A binder for this site has to cover exposed hydrophobic side chains on a helix and neighbouring strands while accommodating the charged groups around them. The target is a type I restriction enzyme R protein N-terminal domain-containing protein from Armatimonadota, possibly a single domain of it, and the binder is a 69-residue minibinder. All structures and changes in binding described here are computed, not measured.

Target sequence: MQLIGRDALTQWHIPAPPRSPGETLQEILRRFASFDLQSSESAKTLLIDALFVEIVPLHPNLKVWKEAPLNTDTTTGVADYVIAPKRAYMATPLLCVAEAKKDDFAKGRIQCLAEMAACRWSNEQRGQTLEVYGIVSNGQAWQFYKLTLAGEVFETSLYGMEDLSGVLGALNYVCTECAKNVS

Starting binder, the first lead: SRRRRFFLRHFSREVLRIIVRIAATLVERDGMTAEDFPDLDGPAQALAEAAELERQGGSDDETVDELAR

Structure prediction before any mutation:
């Protein structure tokens, strides 16, 4: 019996080189020494926001929406982050979702999976069949997801902020792949 | 315009079954129970409930129908 493909949840190694943080990000992180970043999901979004500010603007056709509603025919929800084309309003294709979790990665993973599926459904209602990406993070630990057209899910090992360049490299890879799908 | 229920026209039932199996894998691996599900947002709660239905011996068709509801 083979474990690979049995669950359709596959370990994923993102093929991206590490990316050094720029001076602005390094300064922001130094200044966070004055903040408690551990007690709430809101506190943890400071780290997530900082990394998104470093990477997403490198992709000028992308925009981040925070607390973005995701609606399907039968269910609704709010994603902590959605990455989609840079427009005045959030529109398909919905390319990546991110979930900020204090310590409960289990709930974050299920929320991320459901949100990737909702994004895919929304894109398909507009005739767009695309792979969708996902991110779960508490600011310190990061995990990346891809939902394939076949419904398979690729999941990375956990990245930690002790390997900041690795996190930035993976995040830049995901944004690069998302940007390719903006039309 | 013809609007179909969630997943039926553009999202094969086979793909839906795979997603539910992944959710069930995550629920089991991460030690989630039905008591955790009400804390999830609507789409996540629906998926977790479908995963639980499959774990308790529900058919794939029942599980997909629940998601499409």
């Amino acid at each position: 019996m083979q474990l690979i493909g049995r669950d359709a949840l596959t370990q994923w190694h993102i093929p991206a080189p590490p990316r050094s943080p720029g001076e602005t990000l390094q300064e922001i992180l130094r200044r966070f020494a004055s903040f408690d970043l551990q007690s709430s999901e809101s506190a943890k979004t400071l780290l997530i926001d900082a990394l998104f500010v470093e990477i997403v603007p490198l992709h000028p056709n992308l925009k981040v929406w925070k607390e973005a509603p995701l609606n399907t025919d039968t269910t609704t929800g709010v994603a902590d982050y959605v990455i989609a084309p840079k427009r005045a309003y959030m529109a398909t294709p919905l390319l990546c979702v991110a979930e900020a979790k204090k310590d409960d990665f289990a709930k974050g993973r299920i929320q991320c999976l459901a949100e990737m599926a909702a994004c895919r459904w929304s894109n398909e209602q507009r005739g767009q069949t695309l792979e969708v990406y996902g991110i779960v993070s508490n600011g310190q630990a990061w995990q990346f997801y891809k939902l394939t057209l076949a419904g398979e899910v690729f999941e990375t090992s956990l990245y930690g902020m002790e390997d900041l360049s690795g996190v930035l490299g993976a995040l830049n890879y995901v944004c690069t792949e998302c940007a390719k799908n903006v039309s | 315009s013809r609007r179909r229920r969630f997943f039926l026209r553009h999202f094969s039932r086979e793909v839906l079954r795979i997603i539910v199996r992944i959710a069930a894998t995550l629920v089991e691996r991460d030690g989630m129970t039905a008591e955790d599900f009400p804390d999830l947002d609507g789409p996540a709660q629906a998926l977790a409930e479908a995963a639980e239905l499959e774990r308790q011996g529900g058919s794939d068709d029942e599980t997909v129908d629940e998601l499409a509801r």

## Design 1: positions 26, 44 and 47

The combination p.Leu26Phe/p.Ala44Phe/p.Leu47Ser is predicted to weaken binding severely. In the current lead, Leu26 rests on target Leu9, Arg109 and Ile110, Ala44 on target Ile110 and Gln111, and Leu47 on target Leu113 and Ala114. The variant cannot be placed reliably; crowding by the rings and loss of leucine's hydrophobic surface are both plausible causes.

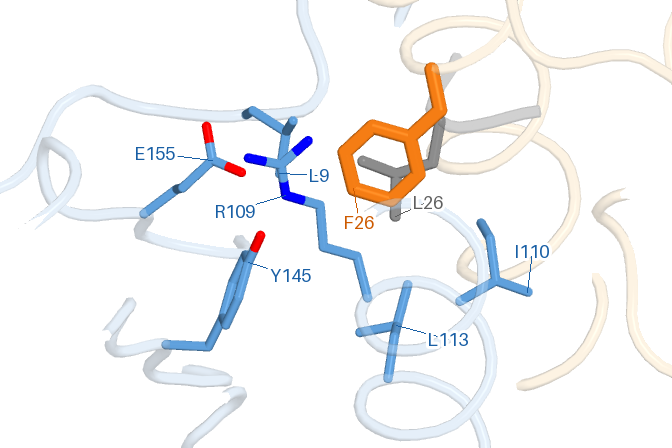
Mutation p.Leu26Phe near target Leu9, Arg109 and Ile110, with the old side chain gray, the new one orange and target residues blue. In every panel, a dashed line is a polar contact in that particular model; some don't hold up in repeat predictions, and the text doesn't count them.

## Design 2: positions 11 and 36

With p.Phe11Val/p.Asp36Ile, the binder greatly underperforms in silico. Phe11 lies against target Arg120, whereas the shorter valine finds no lasting partner. Ile36 still meets target Lys107 but lacks aspartate's complementary charge, and binder Asp39 loses its packing on that lysine.

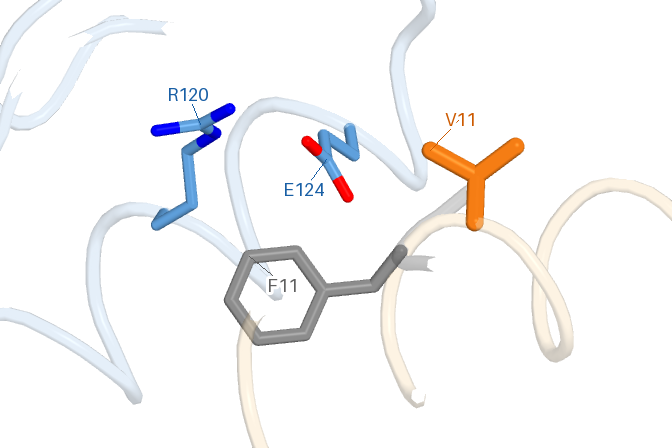
Mutation p.Phe11Val near target Arg120 and Glu124.

## Design 3: positions 4, 44 and 69

Mutations p.Arg4Leu/p.Ala44Gly/p.Arg69Lys are predicted to diminish binding sharply. No dependable pose emerges. Neither arginine engages the target much, so suspicion falls on glycine, which removes the methyl group facing target Ile110 and Gln111 and tends to destabilize helices.

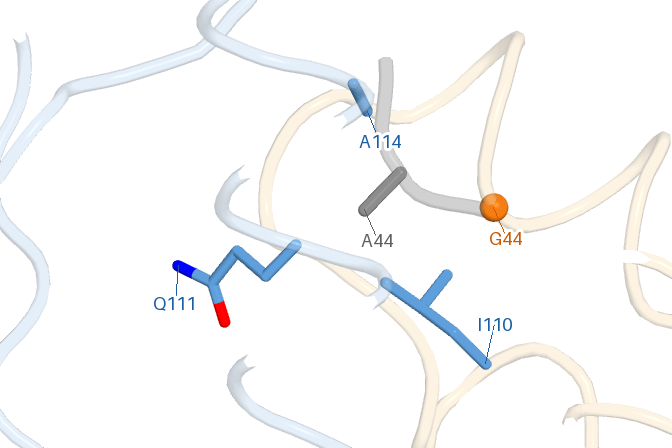
Mutation p.Ala44Gly near target Ile110, Gln111 and Ala114.

## Design 4: positions 22, 42 and 44

The p.Ile22Lys/p.Gly42Leu/p.Ala44Ser variant is predicted to bind far more weakly. Ile22 occupies a largely hydrophobic patch including target Leu9, Leu113 and Val153, where burying a lysine would probably be costly. The placement is uncertain, however, and the two mutations in the binder's third helix may contribute.

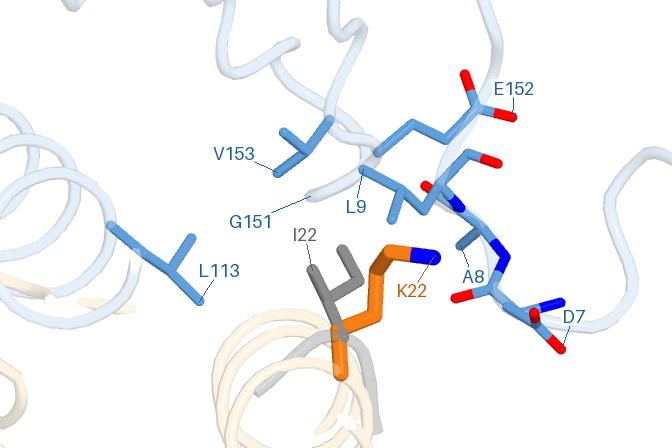
Mutation p.Ile22Lys, laid onto the earlier design's pose, near target Leu9, Leu113 and Val153.

## Design 5: positions 5 and 18

The pair p.Arg5Lys/p.Ile18Asn is predicted to strengthen binding. Ile18 only grazes target Ala8, Ala150 and Gly151, while Asn18 settles against Gly151, and a polar amide may suit the exposed backbone there. Lys5 brushes target Thr74 and Thr75, where arginine had no steady contact. These small changes explain the gain only partly. Both mutations enter the current lead.

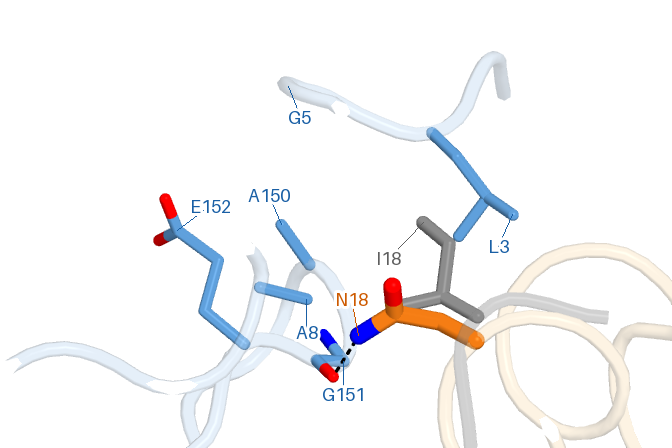
Mutation p.Ile18Asn near target Ala8, Ala150 and Gly151.

## Design 6: positions 23 and 29

Introducing p.Ala23Phe/p.Arg29Tyr is predicted to weaken binding greatly. Tyrosine cannot reproduce the salt bridge from Arg29 to target Glu155, although it removes a positive charge near target Arg109. Phenylalanine may not fit where Ala23 skims target Ile110 and Leu113. Without a credible pose, both explanations remain tentative.

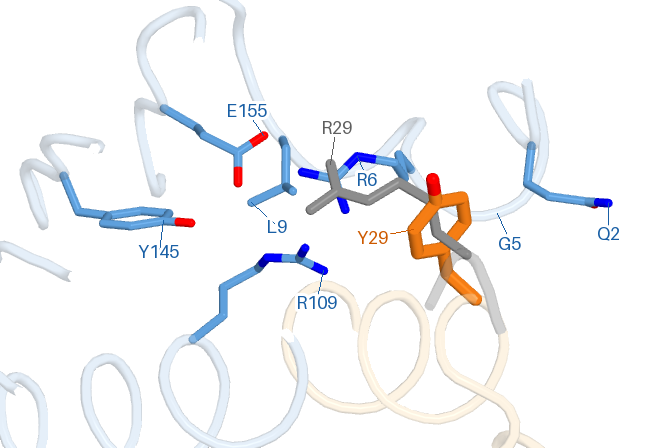
Mutation p.Arg29Tyr near target Arg109 and Glu155.

## Design 7: positions 4, 36 and 44

The p.Arg4His/p.Asp36His/p.Ala44Val design underperforms in silico by a wide margin. His36 abandons target Lys107 and merely grazes target Asp104. Val44 adds target Ala114 to alanine's contacts, but binder Ile19 and Asp39 lose packing, suggesting a disturbed fit. Position 4 stays unengaged.

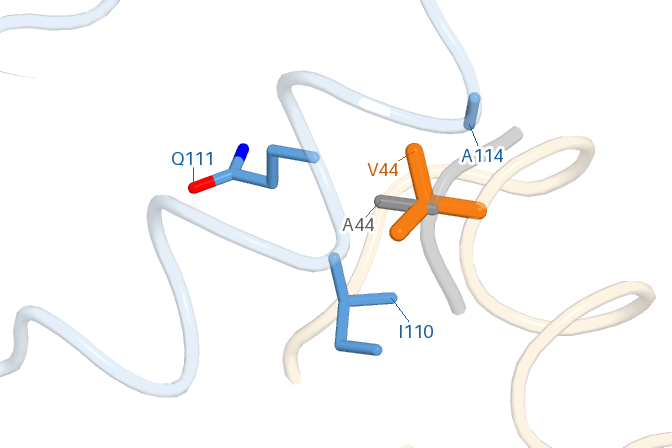
Mutation p.Ala44Val near target Ile110, Gln111 and Ala114.

## Design 8: positions 30 and 32

Together, p.Asp30Trp/p.Met32Val are predicted to diminish binding heavily. Trp30 leans on target Arg109 and hydrogen-bonds to target Glu155, but aspartate's salt bridge with Arg109 is gone. Methionine spans target Ala106, Lys107 and Ile110, whereas valine reaches only Ala106. Both charge pairing and reach probably matter here.

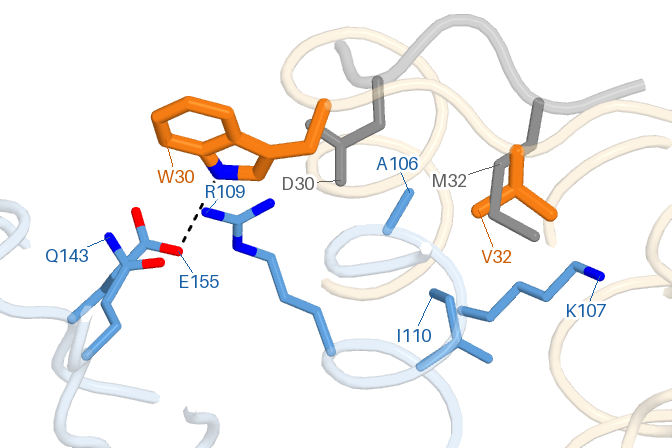
Mutations p.Asp30Trp/p.Met32Val near target Ala106, Lys107, Arg109, Ile110 and Glu155.

## Design 9: positions 15, 30 and 44

A binder carrying p.Val15Leu/p.Asp30Leu/p.Ala44Ser is predicted to bind much more weakly. Position 15 trades target Gly151 for Arg120. Leu30 keeps target Ala106 but cannot pair with Arg109, and Ser44 lets go of target Ile110. These last two losses could mask any benefit from Leu15.

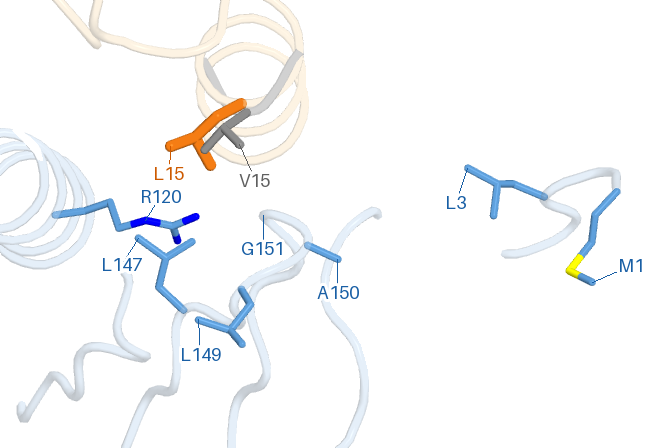
Mutation p.Val15Leu near target Arg120 and Gly151.

## Design 10: positions 11, 19 and 22

The set p.Phe11Tyr/p.Ile19Leu/p.Ile22Thr outperforms the current lead in silico. Tyr11 preserves ring packing on target Arg120 and Trp121 and adds hydrogen bonds to the backbone of target Ala117 and Trp121. Thr22 retains target Leu9, Leu113 and Val153 while hydrogen-bonding to the backbone of target Ala8. Leu19, like isoleucine, touches target Leu113 and Ala117. Adding hydroxyls without sacrificing packing is the likely advantage, though no mutation is tested alone. All three are carried forward.

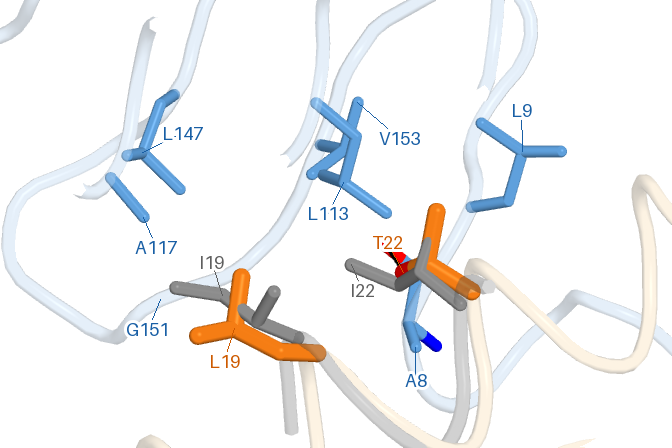
Mutations p.Ile22Thr/p.Ile19Leu near target Ala8, Leu9, Leu113, Ala117 and Val153.

## Design 11: positions 23, 30 and 47

Combining p.Ala23Val/p.Asp30Leu/p.Leu47Ile is predicted to weaken binding drastically. Val23 gains packing on target Ile110, but Leu30 again forfeits the salt bridge to target Arg109, and Ile47 keeps target Ala114 while losing Leu113. Binder Phe7 also sheds contacts, so the disturbance appears to spread.

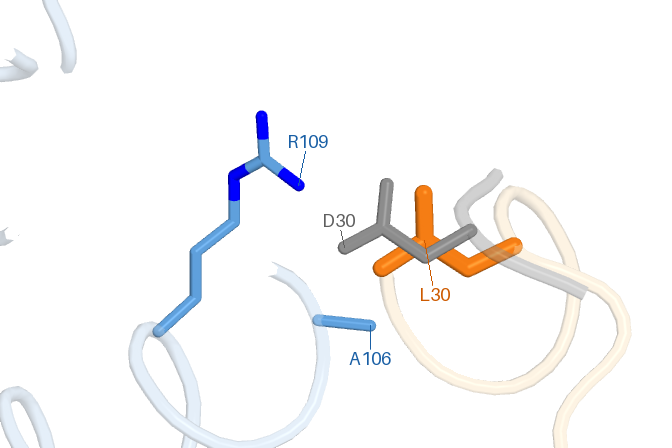
Mutation p.Asp30Leu near target Ala106 and Arg109.

## Design 12: positions 26, 40 and 48

In silico, p.Leu26Glu/p.Leu40Gln/p.Ala48Val underperforms badly. The binder shifts, with Glu26 forming a salt bridge to target Arg109 but giving up target Leu9. Gln40 leaves target Lys107 and Gln111 for a backbone hydrogen bond with target Val78, and Val48 presses on target Ile110. The new contacts apparently cannot repay the lost leucine packing.

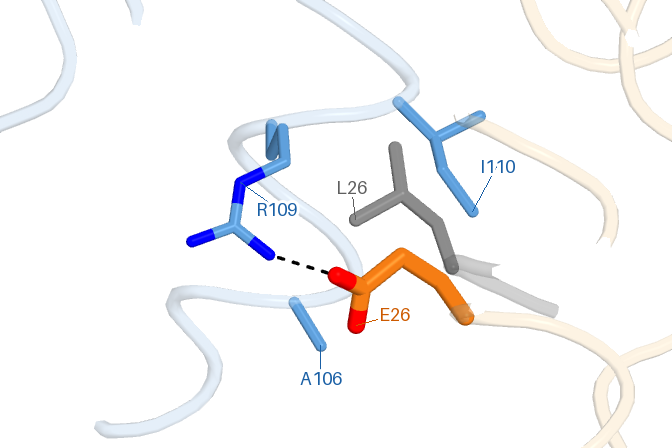
Mutation p.Leu26Glu near target Arg109 and Ile110, with the old binder laid onto the new pose.

## Design 13: positions 7, 15 and 54

Mutations p.Phe7Arg/p.Val15Phe/p.Glu54Gln are predicted to boost binding. Where valine makes only glancing contact, Phe15 packs against target Ala117, Arg120, Leu147, Ala150 and Gly151, plausibly filling spare room. Arg7 moves to target Thr74, surrendering phenylalanine's contacts, including target Trp121. Binder His10 now hydrogen-bonds to Trp121, while Tyr11 loses its bond to that residue's backbone. Position 54 remains off the interface. This variant becomes the current lead.

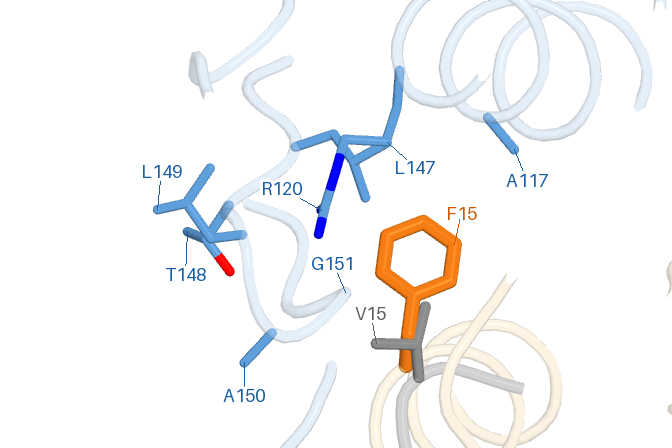
Mutation p.Val15Phe near target Ala117, Arg120, Leu147, Ala150 and Gly151.

## Design 14: positions 5, 52 and 53

The p.Lys5Val/p.Glu52Leu/p.Leu53Asp variant is predicted to bind far more weakly. Direct contacts do not explain this: position 5 still brushes target Thr74 and Thr75, and the other two have no steady partner. Binder His10 loses its hydrogen bond to target Trp121, perhaps through an indirect change in the fold.

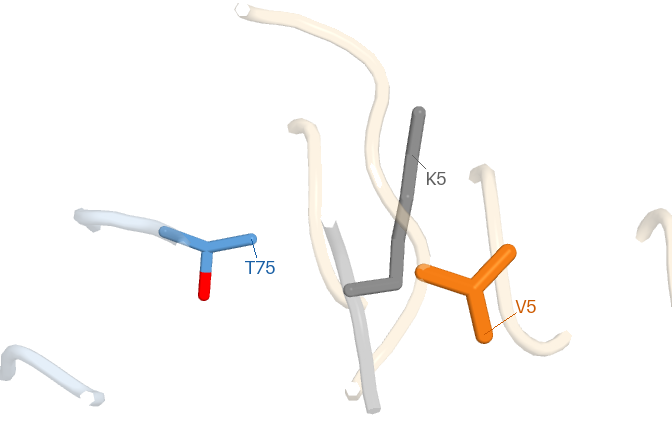
Mutation p.Lys5Val near target Thr75.

## Design 15: positions 21, 30 and 44

Making p.Arg21Ile/p.Asp30Leu/p.Ala44Met is predicted to diminish binding steeply. The model finds no convincing arrangement. Arg21 only skirts target Asp7 and Ala8, so likelier causes are removal of the charge facing target Arg109 and replacement of alanine beside target Ile110.

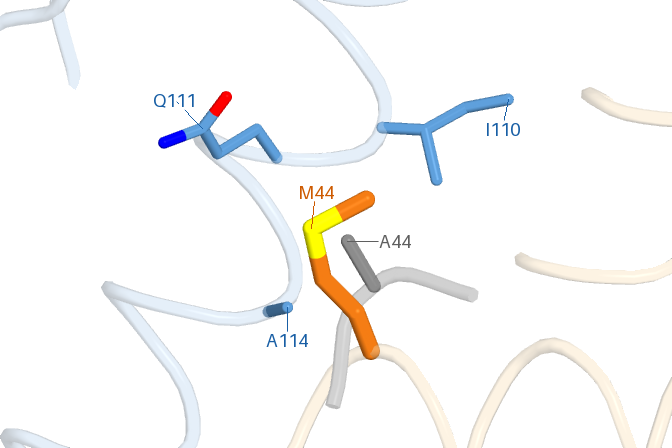
Mutation p.Ala44Met near target Ile110, Gln111 and Ala114.

## Design 16: positions 2, 9 and 40

With p.Arg2Lys/p.Arg9Tyr/p.Leu40Ile, the binder strongly underperforms in silico. Binder Tyr9 packs on and hydrogen-bonds to target Asp73, probably a poor exchange for arginine's salt bridge. Ile40 holds target Lys107 but loses Gln111, and position 2 remains unengaged.

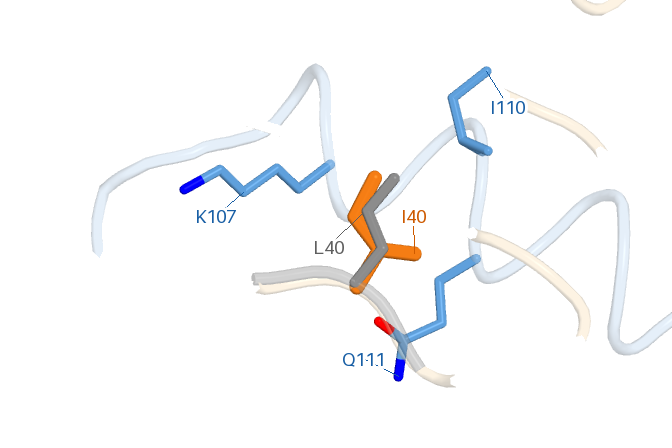
Mutation p.Leu40Ile near target Lys107, Ile110 and Gln111.

## What the target asks of a binder

Design 13, which accumulates the mutations of designs 5, 10 and 13, is the best overall. It is predicted to bind far more tightly than the starting binder, through a confidently modelled interface.

Final sequence: SRRRKFRLRHYSREFLRNLVRTAATLVERDGMTAEDFPDLDGPAQALAEAAELQRQGGSDDETVDELAR

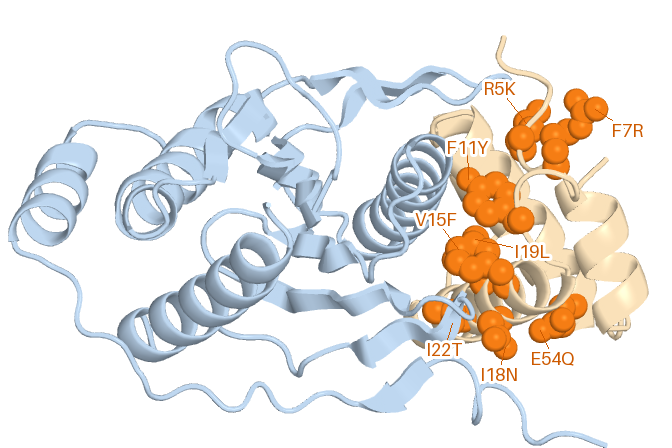
The final complex, with the target pale blue, the binder pale orange and side chains that differ from the start shown as orange spheres.

Because mutations are always grouped, preferences at single positions are inferences. The predictions favor a hydrophobic centre, with binder Leu19, Leu26, Met32, Leu40 and Leu47 covering the target helix from Ala106 to Leu113. Binder Ala44 seems best left alone, since every design replacing it, whether with a smaller, larger or polar residue, fares much worse.

Toward target Ala117, Arg120 and Trp121, the predictions favor aromatic rings at binder positions 11 and 15. Compact polar side chains suit exposed target backbone, as with binder Asn18 at Ala150 and Thr22 at Ala8. Around the rim, they favor keeping the salt bridges from binder Arg9, Arg29, Asp30 and Asp39 to target Asp73, Glu155, Arg109 and Lys107, respectively, along with binder Asp36 beside Lys107.

The changes to avoid, on these predictions, are charges at binder positions 22 and 26, neutral replacements for Asp30, and β-branched substitutes for Met32, Leu40 or Leu47, which give up packing against the target helix.